Reading the interface of a nanobody with a DUF1858 protein

The binder covers a surface of short helices and neighbouring loops, where hydrophobic side chains lie among charged ones. It belongs to a DUF1858 domain-containing protein from Desulfobacterales.

Target sequence: MNSIKQNDITPDMTVLDIIGKYRETEAVFKRYDAAAGECICCNALFETVKEISEKYEIDLQEILRDLHSAISGPG

Starting nanobody: QVQLQESGGGLVQAGGSLRLSCAASGTTFKIIGMGWYRQAPGKERELVAGISHSGGTRYADSVKGRFTISRDNAKNTVYLQMNSLKPEDTAVYYCAVYVRFLGDPGESYVYWGQGTQVTVSS

Computed backbone of the complex, before any changes:
């Protein structure tokens, strides 16, 4: 699956959709596990980014920015 | 490596039932979650149902009350019982499995089945 930048991750995609398309995004969700109080990829795998933002009180725009940054790569 | 074996698709009349199966095989992994997605022509792939390792389930609104996801952990198999099928359920159904390979640190991957066609005629 080819990587597509910036607008390819939307709030309506599930966690599994995202990590299945872009494996590197798993690390982003792991960074938010402390704020969530649990493993997001384990316990919210089939929830959307919008839903986990609401459930765990994570800033939606912040997590979306982090997800997009991860698929753009450091290089 | 993980291999997925899907079965149970086919042609059925509206109001009928089908049961999909997806068996994950291989060594050295733990299943974190399993689910079914579907894709109709010209549409994006959508979640149909998912089940986590703790047993929590999630259904798309369009299938609630008609479809039931279940699993057999001894066989690493997920099932989708599809009742009261409608023409709009026509799609290719894909098994998705999220696994963690044993190790320190363990690596995690999503695997997709090849897809099985479900066609519901009126």
């Amino acid at each position: 699956m080819n990587s597509i930048k910036q607008n390819d991750i939307t709030p309506d995609m599930t966690v599994l959709d995202i990590i299945g398309k872009y494996r590197e995004t798993e690390a982003v969700f792991k960074r938010y596990d402390a704020a969530a109080g649990e493993c997001i990829c384990c316990n919210a795998l089939f929830e959307t980014v919008k839903e986990i933002s609401e459930k765990y009180e994570i800033d939606l725009q912040e997590i979306l920015r982090d997800l997009h940054s991860a698929i753009s790569g450091p290089g | 490596q993980v291999q997925l074996q899907e079965s149970g698709g086919g042609l059925v009349q509206a109001g009928g039932s089908l049961r999909l199966s997806c068996a994950a095989s291989g060594t050295t992994f733990k299943i974190i979650g399993m689910g079914w997605y579907r894709q109709a022509p010209g549409k994006e792939r959508e979640l149909v149902a998912g089940i986590s390792h703790s047993g929590g389930t999630r259904y798309a609104d369009s299938v609630k009350g008609r479809f039931t996801i279940s699993r057999d952990n001894a066989k690493n198999t997920v099932y989708l019982q599809m009742n009261s099928l409608k023409p709009e359920d026509t799609a290719v159904y894909y098994c998705a499995v999220y696994v963690r390979f044993l190790g320190d640190p363990g690596e995690s991957y999503v695997y997709w089945g090849q897809g099985t066609q479900v066609t519901v005629s009126s």

All structures and binding outcomes here are computed, and none has been tested in an assay. Numbering runs sequentially along each chain, without an antibody scheme. Replacements are always in the binder, and the residues they touch are the target's. Each mutant is built on and compared with the reference, the best design so far.

1. In the binder's CDR3 loop, Tyr98 lies against Ile19, Cys41 and Leu45 and hydrogen-bonds to Glu26, while Tyr109 rests on Arg23. What would you anticipate from serine in place of Tyr98 and alanine in place of Tyr109? Result: a steep decline in predicted binding. No reliable pose emerges, probably because small side chains cannot fill the space of two rings.

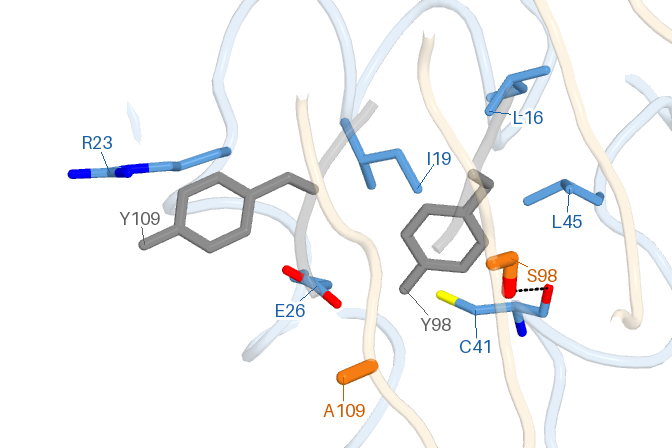
Serine at 98 and alanine at 109 near target Ile19, Arg23 and Glu26, with old side chains gray, new ones orange and the target blue. The close-ups each come from a single predicted structure, whose polar contacts are dashed; some don't hold up in repeat predictions, and the text doesn't count them.

2. Ile32 in CDR1 touches Cys42, and Val110 in CDR3 covers Leu16, Ile19 and Gly20. True or false: arginine in place of Ile32 and tryptophan in place of Val110 leave binding about equal? Result: false; predicted binding is far worse. The complex becomes uncertain, and either charge or bulk could disturb these compact hydrophobic contacts.

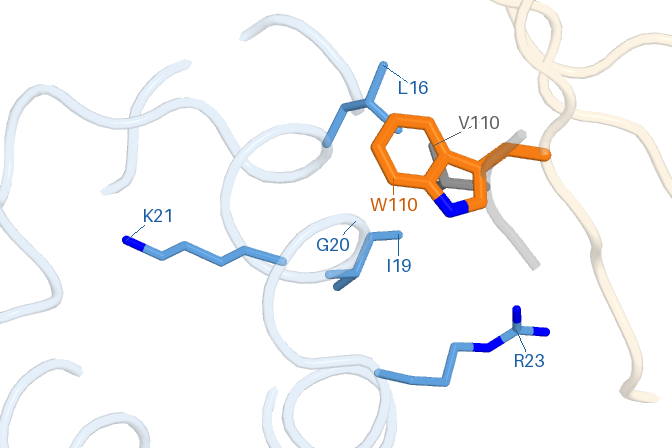
Tryptophan at 110 beside target Leu16, Ile19 and Gly20.

3. Arg58 in CDR2 leans on Phe46, bonds to its backbone and forms a salt bridge with Glu51; Ser108 hydrogen-bonds to Arg23 and Glu26. Does binding survive glutamine in place of Arg58 and glycine in place of Ser108? Result: yes, and it is predicted to improve, making this the reference. Gln58 keeps only the Phe46 packing. Gly108 bonds to both partners through its backbone, while binder Gly106 gains Lys30 and binder Glu107 settles against Arg23. Glycine may let CDR3 fit more closely, though neither replacement is tested alone.

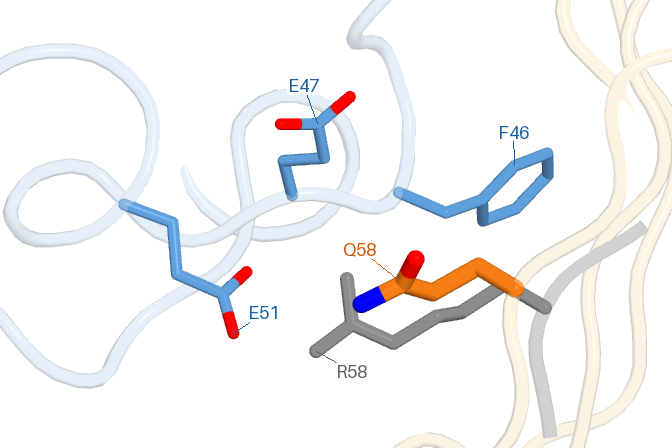
Glutamine at 58 with target Phe46, Glu47 and Glu51.

4. Gln58 touches Phe46, Tyr98 bonds to Glu26, Gly106 bonds to Lys30, and Val110 covers Ile19. Should we order lysine in place of Gln58, serine in place of Gly106, and leucines in place of Tyr98 and Val110? Result: no; predicted binding drops sharply. Lys58 reaches Glu51, but the Glu26, Cys41, Lys30 and Ile19 contacts of the other three fade. Leucine's lack of tyrosine's reach and hydroxyl may matter.

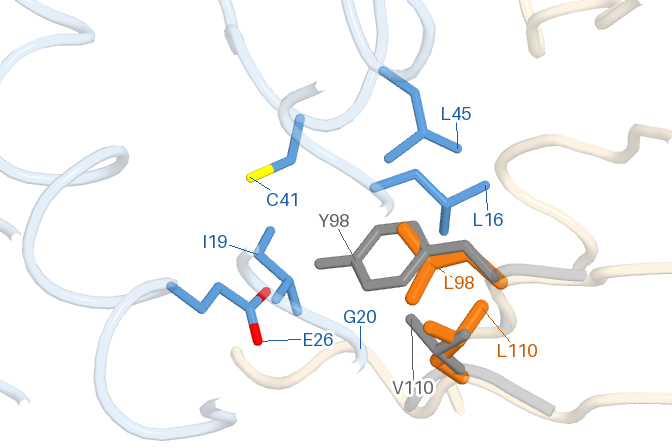
Leucines at 98 and 110 near target Leu16, Ile19, Glu26 and Leu45.

5. Gly33 in CDR1 and Gly50 in CDR2 graze Phe46, and Gly33 also brushes Leu45. How does a mutant with lysine in place of Gly33 and threonine in place of Gly50 compare? Result: its predicted affinity falls far short, with no dependable pose. These glycines may leave room for the target's ring.

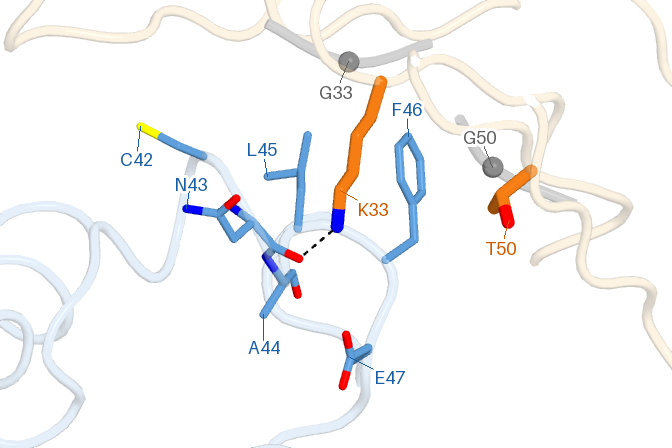
Lysine at 33 and threonine at 50 near target Leu45 and Phe46.

6. Ile32 meets Cys42, Gly50 and Gln58 border Phe46, and Ser54 skims Asn43. What do you expect from methionine in place of Ile32, alanine in place of Gly50, threonine in place of Ser54 and asparagine in place of Gln58? Result: a large predicted decline, with no settled pose. Each replacement is mild, but together they may spoil the fit along this target loop.

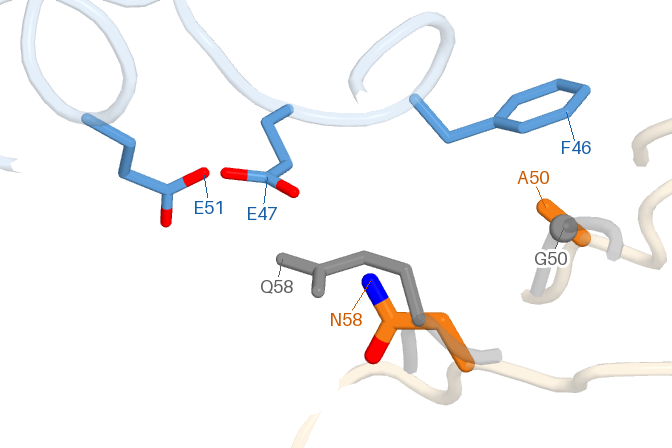
Asparagine at 58 and alanine at 50 near target Phe46 and Glu47.

7. Ala96, at the base of CDR3, touches Leu16, and Gly106 bonds to Lys30. Is it true that phenylalanine in place of Ala96 and glutamate in place of Gly106 change little? Result: no; the mutant is predicted to bind worse. Phe96 adds contact with Phe46, but binder Tyr37 loses it, so the new ring may merely displace a neighbour. Glu106 keeps the backbone bond without gaining a salt bridge.

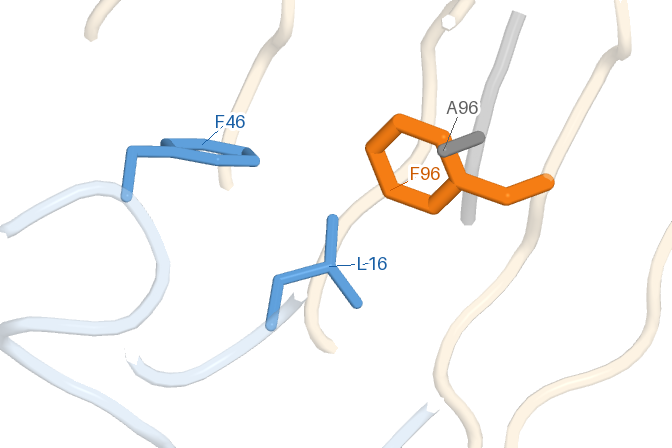
Phenylalanine at 96 with target Leu16 and Phe46.

8. Gly33 and Ile51 lie at the edge of Phe46, Glu107 pairs with Arg23, and Gly108 bonds to Arg23 and Glu26. Does binding withstand leucine in place of Gly33, valine in place of Ile51, and glutamines in place of Glu107 and Gly108? Result: no, it weakens greatly in the prediction. No convincing complex forms, perhaps because two closely placed glycines acquire side chains.

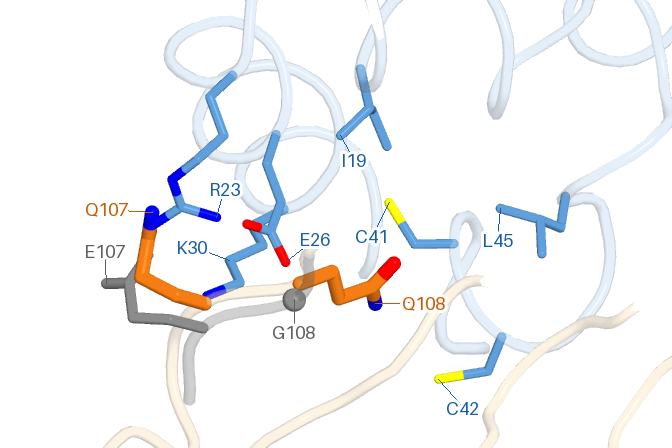
Glutamines at 107 and 108, laid onto the reference pose, near target Arg23 and Glu26.

9. Gly50 only brushes Phe46, as Ser54 does Asn43. Would leucine in place of Gly50 and alanine in place of Ser54 give better or worse binding? Result: much worse, as modelled, and the pose is uncertain. Leucine suits an aromatic partner in principle, but there may be no space for it.

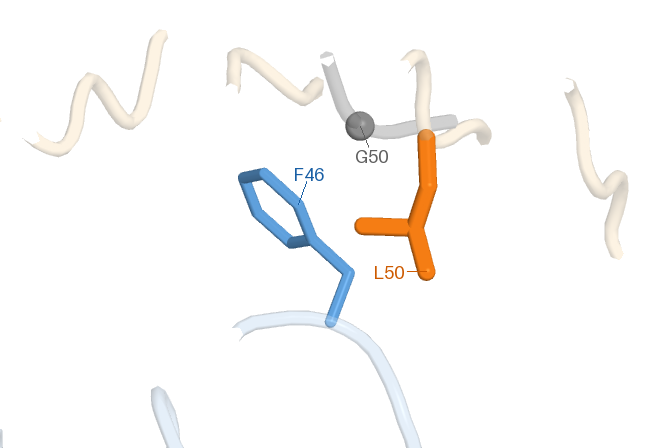
Leucine at 50 beside target Phe46.

10. With Gly50 bordering Phe46 and Tyr109 resting on Arg23, how do serine in place of Gly50 and leucine in place of Tyr109 compare with the reference? Result: expected affinity is far lower, without a trustworthy pose. Even serine may crowd position 50, or arginine may need a flat ring to lie against.

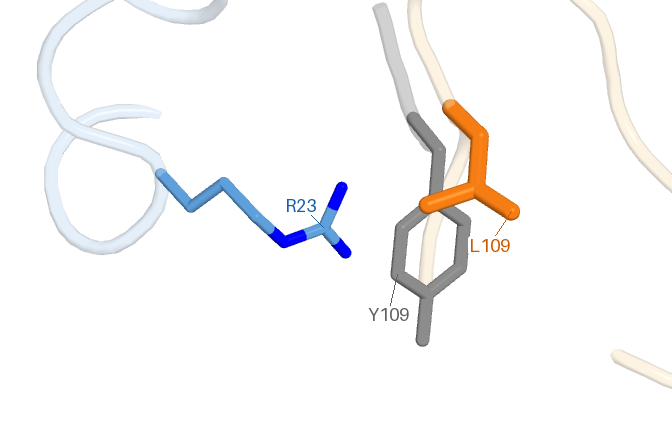
Leucine at 109 beside target Arg23.

11. Ser54 lightly touches Asn43, and Arg100 in CDR3 skirts Glu26, Cys39 and Cys42. What would glutamine in place of Ser54 and proline in place of Arg100 do? Result: predicted binding declines. Neither newcomer holds a contact, and binder Gly106 and Glu107 lose their Lys30 bond and Arg23 packing. Proline may reshape CDR3.

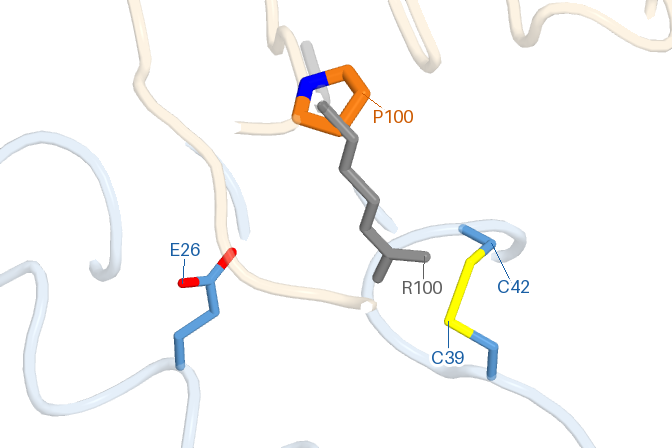
Proline at 100 near target Glu26, Cys39 and Cys42.

12. Gln58 touches Phe46, Gly106 Lys30 and Val110 Ile19, while Leu102 has no steady partner. True or false: lysine in place of Gln58, proline in place of Leu102, serine in place of Gly106 and leucine in place of Val110 match the reference? Result: false; computed binding is worse. Lys58 reaches Glu51, but binder Tyr37 leaves Thr14 and Phe46. The loss is smaller than in mutant 4, which shares three replacements, suggesting that keeping Tyr98 helps.

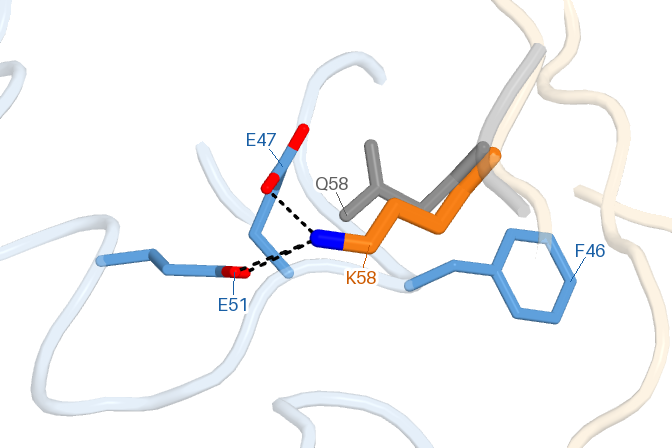
Lysine at 58 with target Phe46, Glu47 and Glu51.

13. Tyr98 spans Glu26, Cys41 and Leu45, and Val110 covers Leu16, Ile19 and Gly20. Does binding survive leucines in place of both? Result: no, predicted binding weakens severely. Leu98 touches Leu16 and Leu45 but loses Glu26 and Cys41, and Leu110 misses Ile19. A new salt bridge from binder Arg100 to Glu26 apparently cannot compensate.

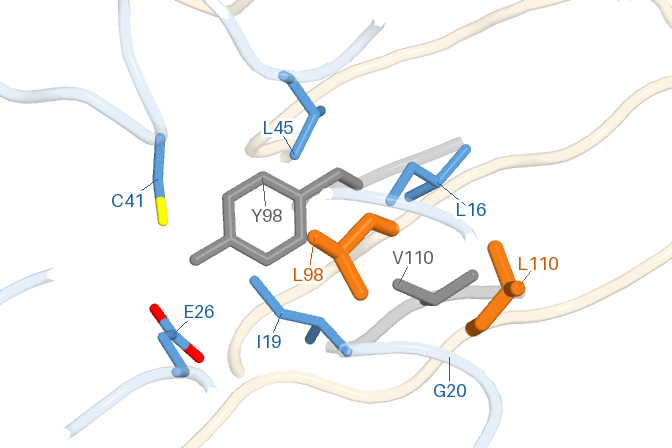
Leucines at 98 and 110 near target Ile19, Glu26, Cys41 and Leu45.

14. Gln58 lies on Phe46, and Tyr98 bonds to Glu26. Is the mutant with phenylalanine in place of Gln58 and valine in place of Tyr98 worth ordering? Result: no; predicted binding drops steeply and no clear pose remains. Removing the tyrosine is again a plausible cause, though the new ring could contribute.

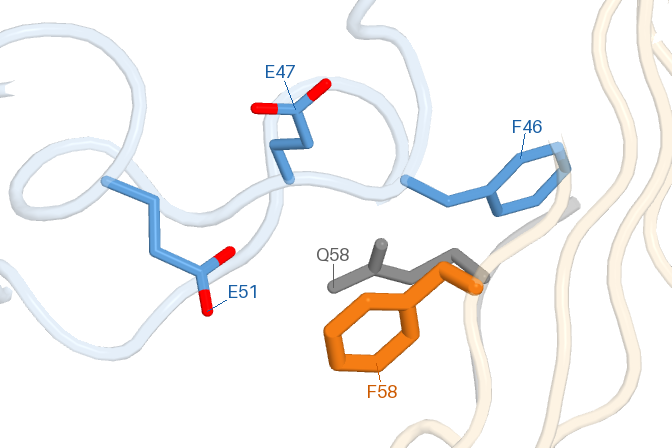
Phenylalanine at 58, laid onto the reference pose, near target Phe46 and Glu47.

15. Gly56 in CDR2 has no lasting contact, Arg100 grazes Cys42, Gly106 bonds to Lys30, and Glu107 pairs with Arg23 close to Glu26. How do lysine in place of Gly56, tryptophan in place of Arg100, serine in place of Gly106 and glycine in place of Glu107 compare? Result: the mutant outperforms the reference in predicted affinity and succeeds it. Lys56 reaches Glu47 and the Asn43 backbone, though it nears target Lys55. Trp100 covers Cys42, and Ser106 and Gly107 hydrogen-bond to Arg23. Relieving repulsion from Glu26 may help, but the credit cannot be divided.

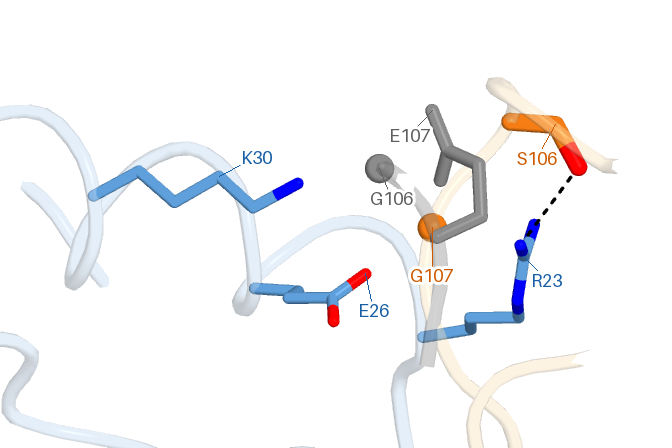
Glycine at 107 and serine at 106 with target Arg23, Glu26 and Lys30.

16. Ser52 in CDR2 scarcely meets Cys42, and Val110 covers Leu16, Ile19 and Gly20. What would you anticipate from proline in place of Ser52 and leucine in place of Val110? Result: a predicted improvement, which becomes the reference. Pro52 nestles against Asn43 and Phe46, and binder His53 and Ser54 gain backbone bonds to Cys42. Leu110 gives up Ile19 and also appears in weaker mutants, so proline shaping CDR2 is the likelier, though unproven, explanation.

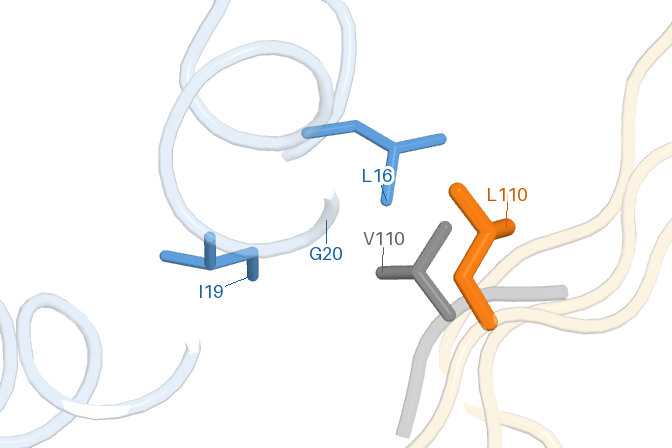
Leucine at 110 with target Leu16, Ile19 and Gly20.

17. Gly35 in CDR1 brushes Phe46, and His53 bonds backbone to backbone with Cys42. True or false: glutamine in place of Gly35 and arginine in place of His53 bind about equally to the reference? Result: false; predicted binding is much worse. Gln35 reaches Leu16 and Phe46, but Arg53 loses the Cys42 bond and binder Leu110 leaves Leu16. A polar side chain may be wedging hydrophobic surfaces apart.

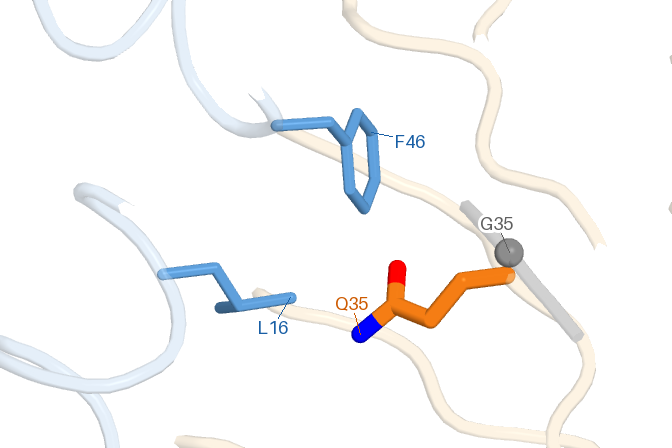
Glutamine at 35 with target Leu16 and Phe46.

18. Ile51 just reaches Phe46, while Pro52 sits against Asn43 and Phe46. Does binding stay intact with asparagines in place of both? Result: no, the predicted loss is large. Asn52 bonds to the Asn43 backbone but abandons Phe46, and binder Ser54 loses its Cys42 bond. CDR2 has probably loosened.

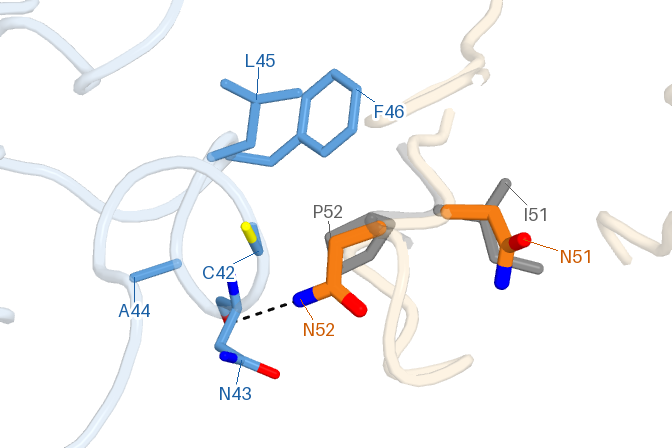
Asparagines at 51 and 52 near target Cys42, Asn43 and Phe46.

19. Gly33 borders Phe46, Ser54 bonds to Cys42, Tyr98 now spans Leu16, Ile19 and Glu26, and Gly107 bonds to Arg23. Are lysine in place of Gly33, arginine in place of Ser54, serine in place of Tyr98 and alanine in place of Gly107 better or worse? Result: far worse in predicted binding, with no credible pose. Several contact regions change at once, so no single cause can be assigned.

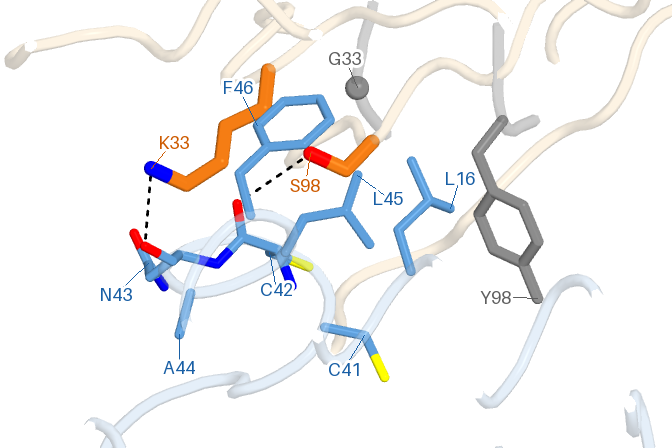
Lysine at 33 and serine at 98 near target Leu16, Leu45 and Phe46.

The best design is mutant 16, predicted to bind far better than the start, with a confidently modelled interface. It carries Pro52, Lys56, Gln58, Trp100, Ser106, Gly107, Gly108 and Leu110.

Final sequence: QVQLQESGGGLVQAGGSLRLSCAASGTTFKIIGMGWYRQAPGKERELVAGIPHSGKTQYADSVKGRFTISRDNAKNTVYLQMNSLKPEDTAVYYCAVYVWFLGDPSGGYLYWGQGTQVTVSS

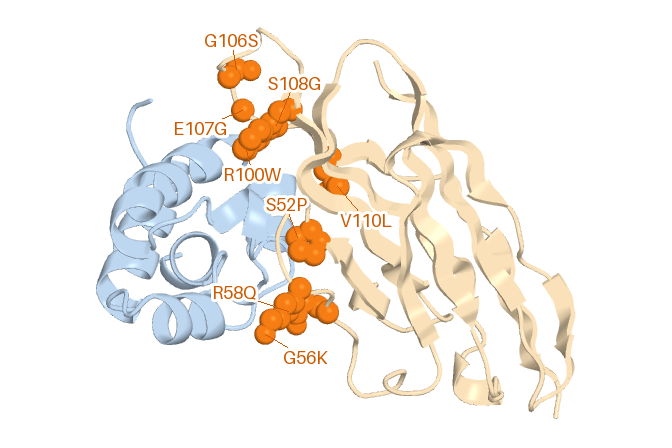
The final complex, with the target pale blue, the binder pale orange and side chains that differ from the start as orange spheres.

What does this target want? On its helical face, the predictions favor binder Tyr98, whose ring covers Leu16 and Ile19 while its hydroxyl can reach Glu26, supported by Tyr37 and a medium-sized aliphatic residue at 110. Target Arg23 and Glu26 suit the small, hydrogen-bonding run of Ser106, Gly107 and Gly108, with Tyr109 against the arginine. Around target Cys42 and Phe46, the favored binder offers packing from Leu47, Pro52, Gln58 and Trp100, and backbone bonds from His53 and Ser54.

The predictions argue against shrinking Tyr98 or Tyr109, adding side chains at Gly33, Gly35 or Gly50 near target Phe46, and trading packing for a salt bridge. Since every mutant combines replacements, these preferences remain inferences.